# Editing a nanobody against a phage tail assembly chaperone

The target was the phage XkdN-like tail assembly chaperone protein (TAC) from Paenibacillus aquistagni.

Target sequence: MNRDPRLTLADLVAKKLQKQEKKRKTKDYFVPSLEGNVLIEQPEEAIVLKSMDMMGDGNLTSIVAAYDYLIYNSIAVFRDPELHKEYEIIDPIDIVSALLELNERFQIGEAITKMSGIEDLGNDVKN

Starting nanobody, numbered sequentially along the chain: QVQLVESGGGLVRPGGSLRLSCAASGSGFYIPSMGWYRQAPGKQRELVARIIVSWMKEYADSVKGRFTISRDNAKNAVYLQMNSLKPEDTAVYYCNAIIVSKEVDEYWGQGTQVTVSS

Predicted starting complex, target first:
């Protein structure tokens, strides 16, 4: 359907209520190594943008670090201090590698980027 | 165990086009990087194009604007559309993949010849 009319101030003010009521996406994700589901919550835009900055050089080490960051900020139970205490975690981000196998970190990270609409942005990695 | 199967090479005139295909056999892994390298006689193997984590694309400067890499994750396949081919593109093209299960392993195809000649 083609939309012609220019948006008015009233139209944009009305959108505020829609945006305030919009809930972030969630997804149950089965983790084979943990034999159970985790709840993935769509991360805030700032989190997504930082992860893109982290992986911008295209190195696998940087990409997995960016995916760990996304996972940590998208799975609330991974941020629980009691879990960190039980796993003897000093740097909170290390809970991700303590709980997940390497291939799962890539797979879950990619699932989170899909939830965030990044999949088809076509970012070029510079040499 | 993983095998990379390449196809699509051949002989073409300057200005012509070719499309290379490569698929990874097997299951139980993730492929964070898949792409193409090439080696001309007497030269070192060089990156042509690769896709990193399904969306980050990297091209050699010499092929930007002429080559397009794409990926089909359901088939574990990568494709290289090569347009406006030049004699300097003549080389053996190798499929490359970084594959992750519990470990990170690098795999190479056997190579396919691309010849651009009048």
């Amino acid at each position: 359907m083609n939309r012609d009319p220019r948006l008015t101030l009233a139209d944009l003010v009305a959108k505020k209520l829609q945006k305030q009521e919009k809930k972030r996406k969630t997804k149950d994700y089965f983790v084979p190594s943990l034999e159970g589901n985790v709840l993935i919550e769509q991360p805030e835009e700032a989190i997504v943008l930082k992860s893109m900055d982290m992986m911008g050089d295209g190195n696998l080490t940087s990409i997995v670090a960016a995916y760990d960051y996304l996972i940590y900020n998208s799975i609330a139970v991974f941020r629980d201090p009691e879990l960190h205490k039980e796993y003897e975690i000093i740097d909170p981000i290390d809970i991700v590698s303590a709980l997940l196998e390497l291939n799962e970190r890539f797979q879950i990270g990619e699932a989170i980027t899909k939830m965030s609409g990044i999949e088809d942005l076509g970012n070029d990695v510079k040499n | 165990q993983v095998q990379l199967v390449e196809s699509g090479g051949g002989l073409v005139r300057p200005g012509g086009s070719l499309r290379l295909s490569c698929a990874a056999s097997g299951s139980g892994f993730y492929i964070p990087s898949m792409g193409w390298y090439r080696q001309a006689p007497g030269k070192q193997r060089e990156l042509v194009a690769r896709i990193i984590v399904s969306w980050m694309k990297e091209y050699a400067d010499s092929v930007k604007g002429r080559f397009t890499i794409s990926r089909d994750n359901a088939k574990n396949a990568v494709y290289l559309q090569m347009n406006s081919l030049k004699p300097e593109d003549t080389a053996v093209y190798y499929c490359n993949a970084i594959i992750v299960s519990k470990e990170v392993d690098e795999y190479w195809g056997q190579g396919t010849q691309v010849t651009v000649s009048s």

All structures and binding effects described here were computed, and none was measured in an experiment.

## The far end of CDR2

The first mutant, Y59->F, preserved predicted binding. The tyrosine had only grazed target N127, while phenylalanine, which lacks the hydroxyl, rested against it. The closer contact brought no clear benefit, so the starting design remained the running best.

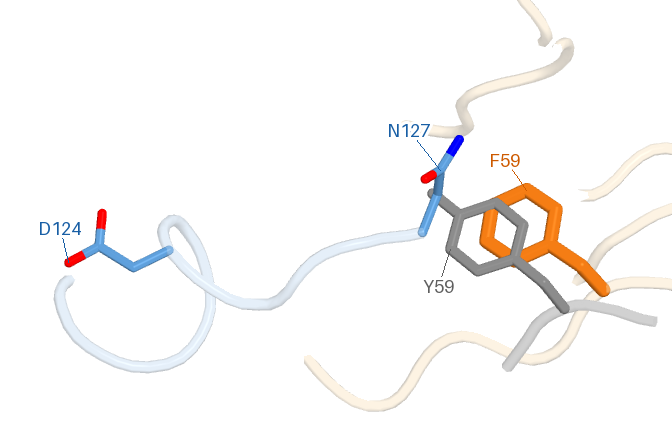
Y59->F beside target D124 and N127, with the old side chain gray, the new one orange and target residues blue. The close-ups each come from a single predicted structure, whose polar contacts are dashed; some don't hold up in repeat predictions, and the text doesn't count them.

E58->S was binding-neutral in the model and was not kept. Neither glutamate nor serine made lasting contact with the target, which probably explains why removing the charge mattered so little.

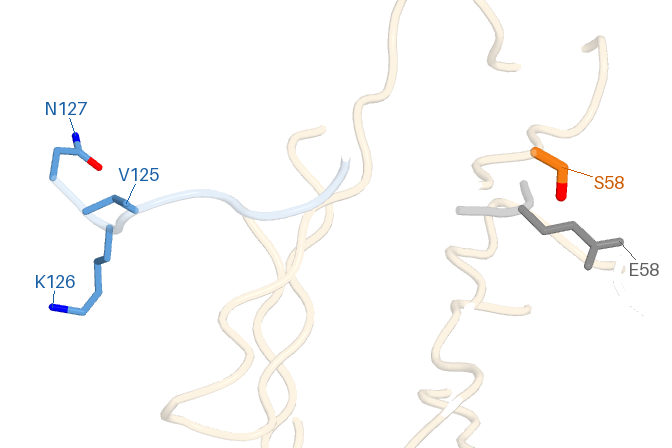
E58->S with target V125, K126 and N127.

## The loops facing target I63, F106 and E110

Against the running best, Y30->W was computed to be strongly negative for binding. In CDR1, the tyrosine lay against target F106, Q107 and E110 and hydrogen-bonded to E110. The mutant could not be placed reliably on the target, perhaps because tryptophan is bulkier and has no hydroxyl.

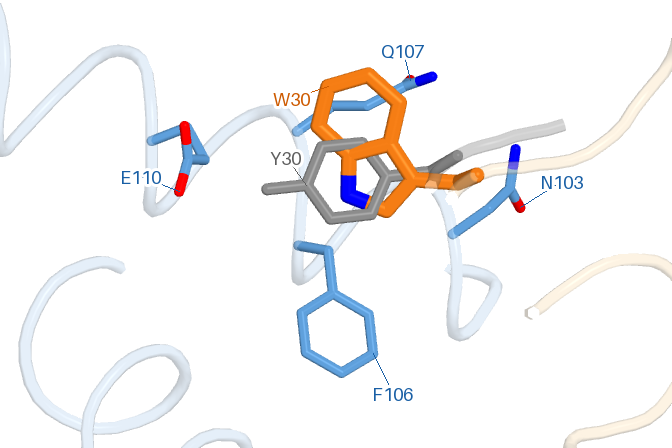
Y30->W near target F106, Q107 and E110.

With V53->T, the binder was expected to grip more loosely than the running best. This CDR2 valine sat against target I63 and Y67, whereas the mutant's pose was uncertain. Threonine trades a methyl for a hydroxyl, plausibly a poor match for those largely nonpolar neighbors.

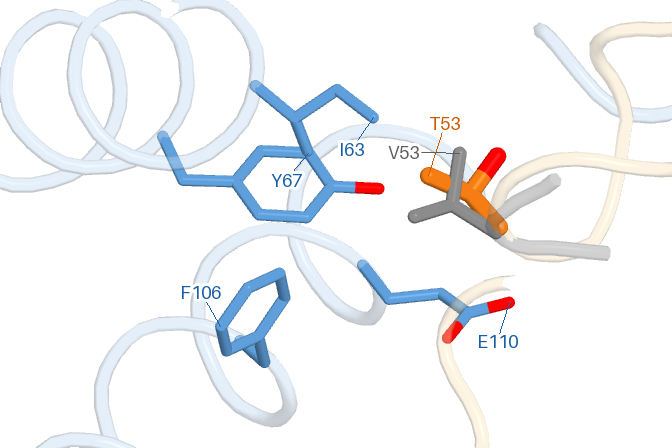
V53->T near target I63 and Y67.

Predicted binding improved under S54->H, which became the running best. Serine had offered a hydrogen bond from CDR2 to target E110. Histidine reached farther, lying against target E110, K114 and I118 and hydrogen-bonding to T113. The pose also shifted, and binder W55 met target M52, so the gain may have extended beyond the new ring.

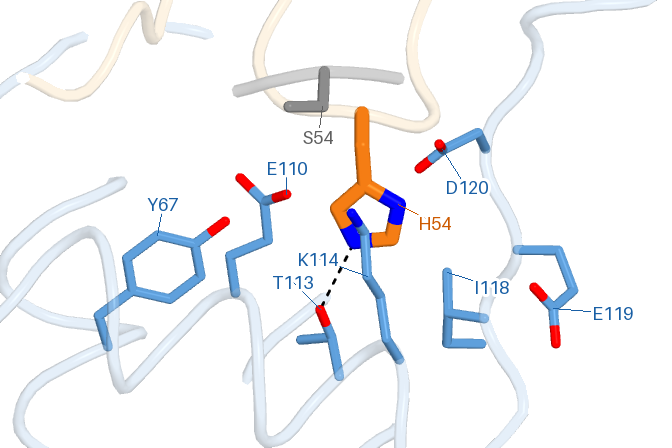
S54->H among target E110, T113, K114 and I118.

V100->Q was predicted to hinder binding severely. The CDR3 valine had nestled against target L102, N103 and F106, and with glutamine no dependable pose emerged. A longer, polar side chain probably suited the leucine and phenylalanine poorly.

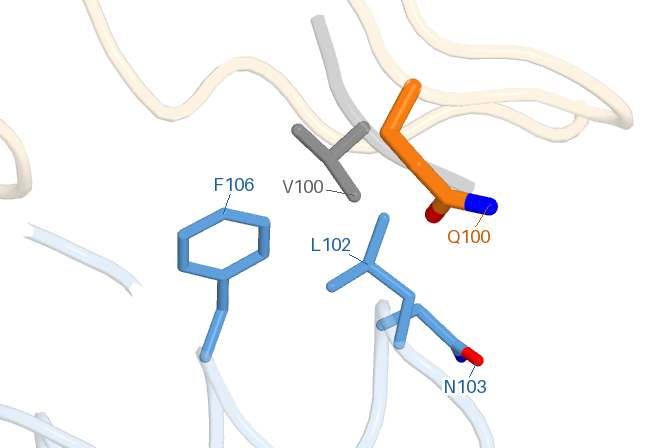
V100->Q beside target L102, N103 and F106.

P32->F came out positive for computed binding and joined H54 in the running best. Proline in CDR1 had touched target L60 and F106; phenylalanine kept both and added I63, apparently covering this hydrophobic patch more fully. Elsewhere, binder I51 met target L121, binder I52 met target V125, and binder W55 formed a backbone-to-backbone hydrogen bond with target G122.

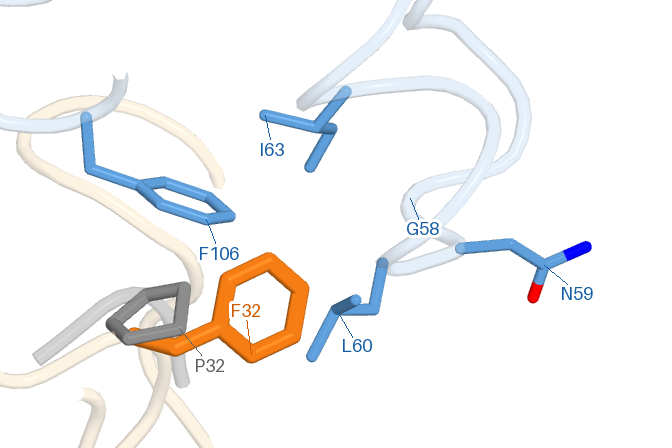
P32->F with target L60, I63 and F106.

Once V100->L was made, the modelled grip was looser than the running best's. Leucine retained valine's partners and reached target L60, and new contacts appeared elsewhere, including a hydrogen bond from binder H54 to target E110. But CDR2 lost packing against target Y67, L121 and V125, suggesting that the extra bulk changed how the binder sat.

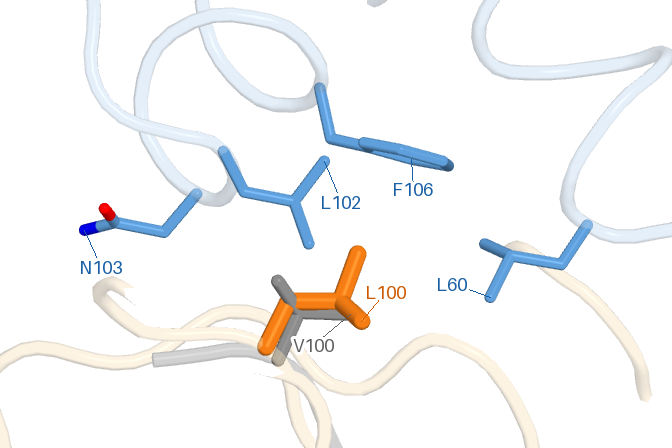
V100->L near target L60, L102, N103 and F106.

## CDR1, CDR2 and the target's C-terminal region

Predicted binding was badly impaired by W55->D. The CDR2 tryptophan had rested on target M52, M55 and I118, with its backbone bonded to those of target G122 and N123. Aspartate gave these up and sat beside target D120. Lost hydrophobic burial and repulsion between like charges likely outweighed the new contacts made by binder H54.

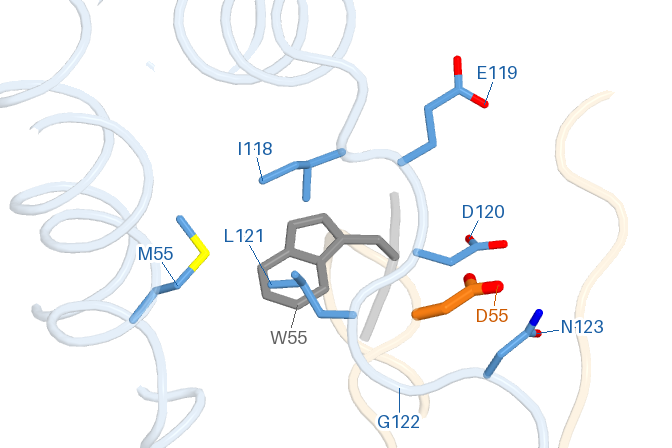
W55->D among target M55, I118, D120 and G122.

V53->T, now tried with F32 and H54 in the binder, again hindered predicted binding. Threonine stayed on target I63 but left Y67, and other CDR2 residues lost packing against target I118, L121 and V125. Because valine and threonine are similar in shape, polarity was the likelier cause.

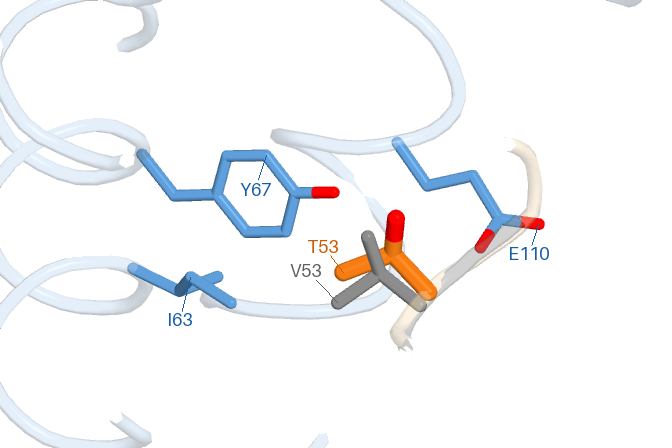
V53->T with target I63, Y67 and E110.

Compared with the running best, Y30->R was strongly negative for computed binding. Arginine kept touching target Q107 and formed a salt bridge with target E110, while binder K102 paired with target E101. However, the packing on target F106 disappeared, as did CDR2 contacts with target T113, L121 and V125. Charge pairing seemed a poor substitute for the tyrosine's fit.

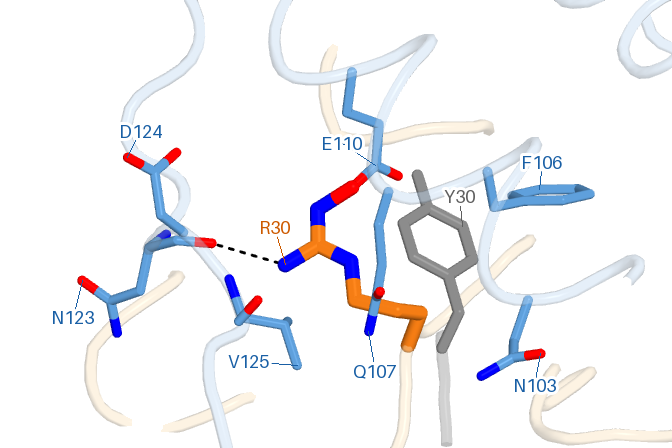
Y30->R beside target F106, Q107 and E110.

After H54->E, the binder was expected to hold on less tightly. In the running best, histidine lay against target E110, K114 and I118, hydrogen-bonded to T113 and D120, and shared a backbone bond with L121. Glutamate retained contact with E110 and made a salt bridge to K114, but lost the rest. Its negative charge so near target E110 probably added to the cost.

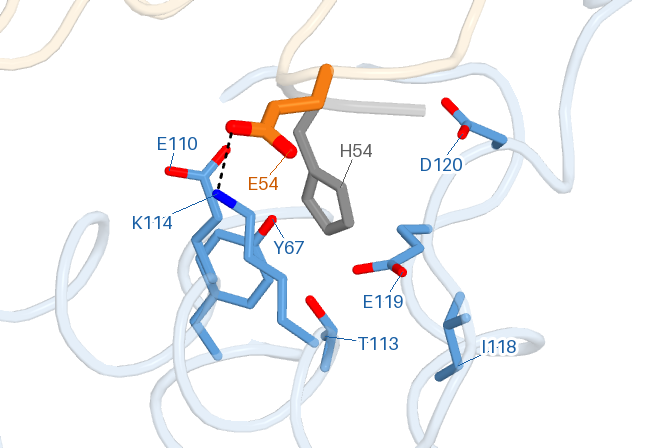
H54->E among target E110, T113, K114 and D120.

Y30->W, repeated on the newer running best, again sharply impaired predicted binding. This time tryptophan visibly covered target F106, Q107 and E110, as tyrosine had, but without the hydrogen bond to E110. CDR2 gained some contacts while losing packing on target I118, L121 and V125. Together with the arginine result, this suggested that the site favored both a ring of tyrosine's size and its hydroxyl.

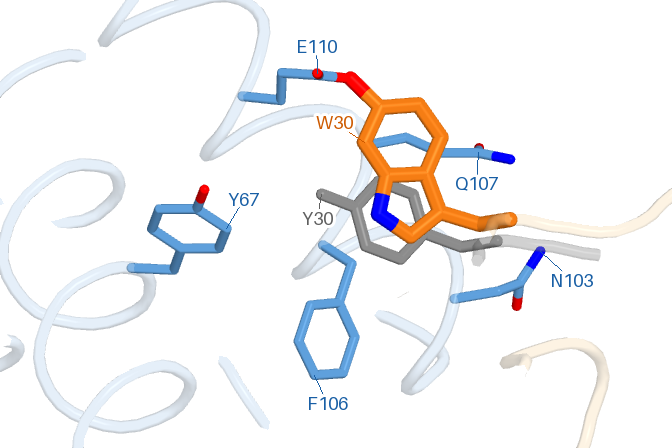
Y30->W with target N103, F106, Q107 and E110.

I51->L helped predicted binding and was carried forward. Oddly, leucine only brushed target L121, which isoleucine had packed against, and CDR2 also lost contacts with target Y67, G122 and V125. In exchange, binder framework residue R71 gained hydrogen bonds to the backbone of target L121 and G122. The edited side chain's own contacts did not explain the gain, which may have come through R71.

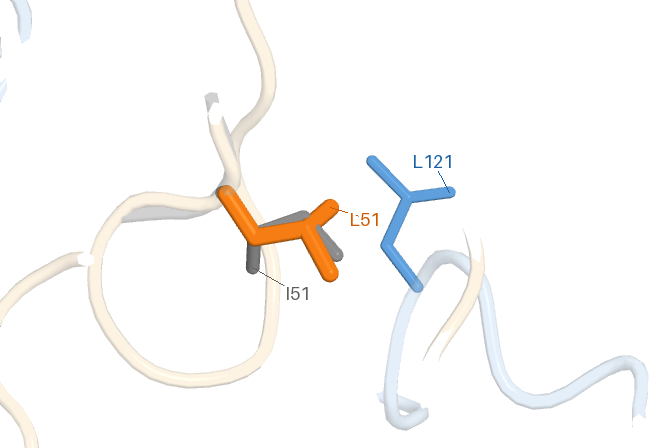
I51->L next to target L121.

## Around target L102 to D120

The computed outcome of F29->S was flat, and the running best stayed as it was. The CDR1 phenylalanine had only skimmed target Q107, and serine found no steady partner. Unlike neighboring binder Y30, this aromatic residue appeared to contribute little.

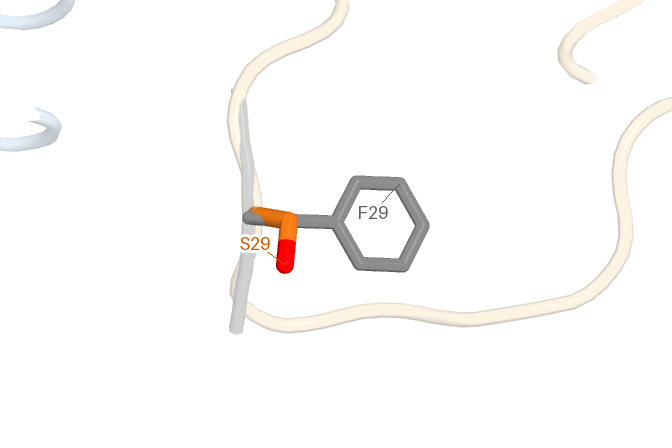
F29->S, with no target residue close enough to be drawn.

With V100->L added to the design carrying L51, the predicted grip was far looser. Leucine again reached target L60, and several contacts formed elsewhere. However, binder H54 and W55 both came off target I118, and H54 lost its hydrogen bond to target D120. Once more, a small enlargement in CDR3 seemed to unsettle CDR2.

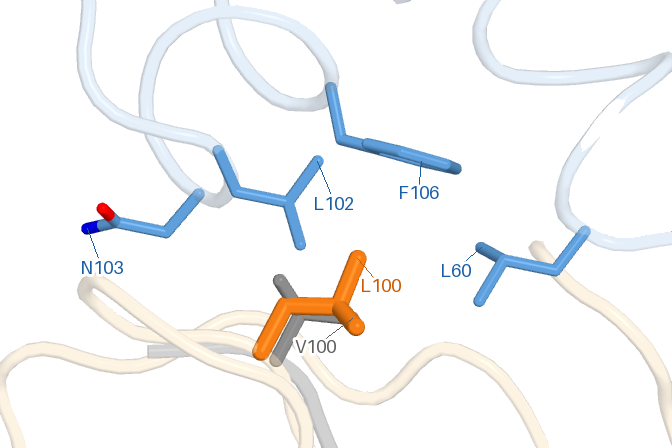
V100->L beside target L60, L102, N103 and F106.

Modelled binding was impaired under H54->A. Alanine touched target E110 and D120 and kept the backbone bond with L121, but no longer reached T113, K114 or I118. Binder W55 left target M52, and binder R71 traded its bond to target L121 for a salt bridge with D120. Since alanine introduces no charge, the result suggested that histidine's reach and hydrogen bonding were useful in themselves.

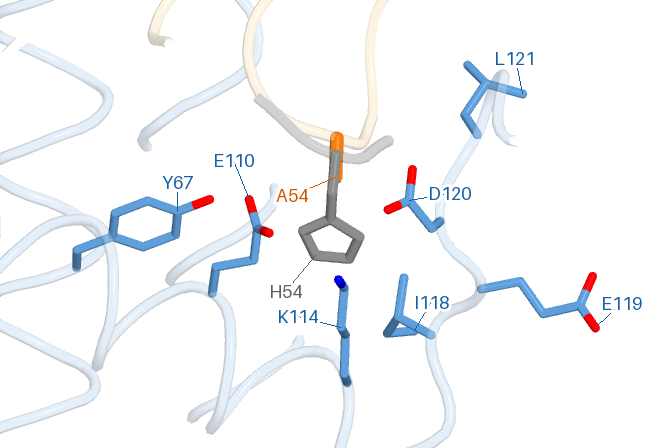
H54->A among target E110, K114, I118, D120 and L121.

## The whole interface

The best design overall was P32->F + I51->L + S54->H. It was predicted to bind far better than the starting nanobody, and its interface was modelled with confidence.

Final sequence: QVQLVESGGGLVRPGGSLRLSCAASGSGFYIFSMGWYRQAPGKQRELVARLIVHWMKEYADSVKGRFTISRDNAKNAVYLQMNSLKPEDTAVYYCNAIIVSKEVDEYWGQGTQVTVSS

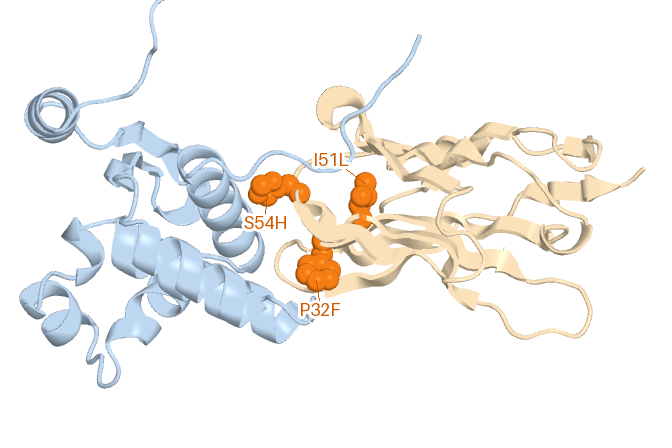
The final complex, with the target pale blue, the binder pale orange and the side chains that differ from the start as orange spheres.

The predictions favored nonpolar side chains of a fitting size against the target's helices. Binder position 32 did better with phenylalanine, spanning target L60, I63 and F106. Binder positions 53 and 100 favored compact valines, the first on target I63 and the second on target L102, N103 and F106. Binder W55 supplied a broad ring for target M52, M55 and I118.

Near target E110, the predictions favored rings that could both pack and hydrogen-bond, namely binder Y30 and H54. They also preferred leucine at binder position 51, possibly because it let framework R71 engage the backbone of the target's C-terminal loop. Binder positions 29, 58 and 59 each tolerated the one edit tried.

The changes to avoid, by these predictions, were acidic residues at binder positions 54 and 55, near target E110 and D120, along with a small residue at 54, polar replacements for either valine, extra bulk at 100, and tryptophan or arginine at 30. A new salt bridge or hydrophobic contact was often not enough when the rest of the modelled interface loosened around it.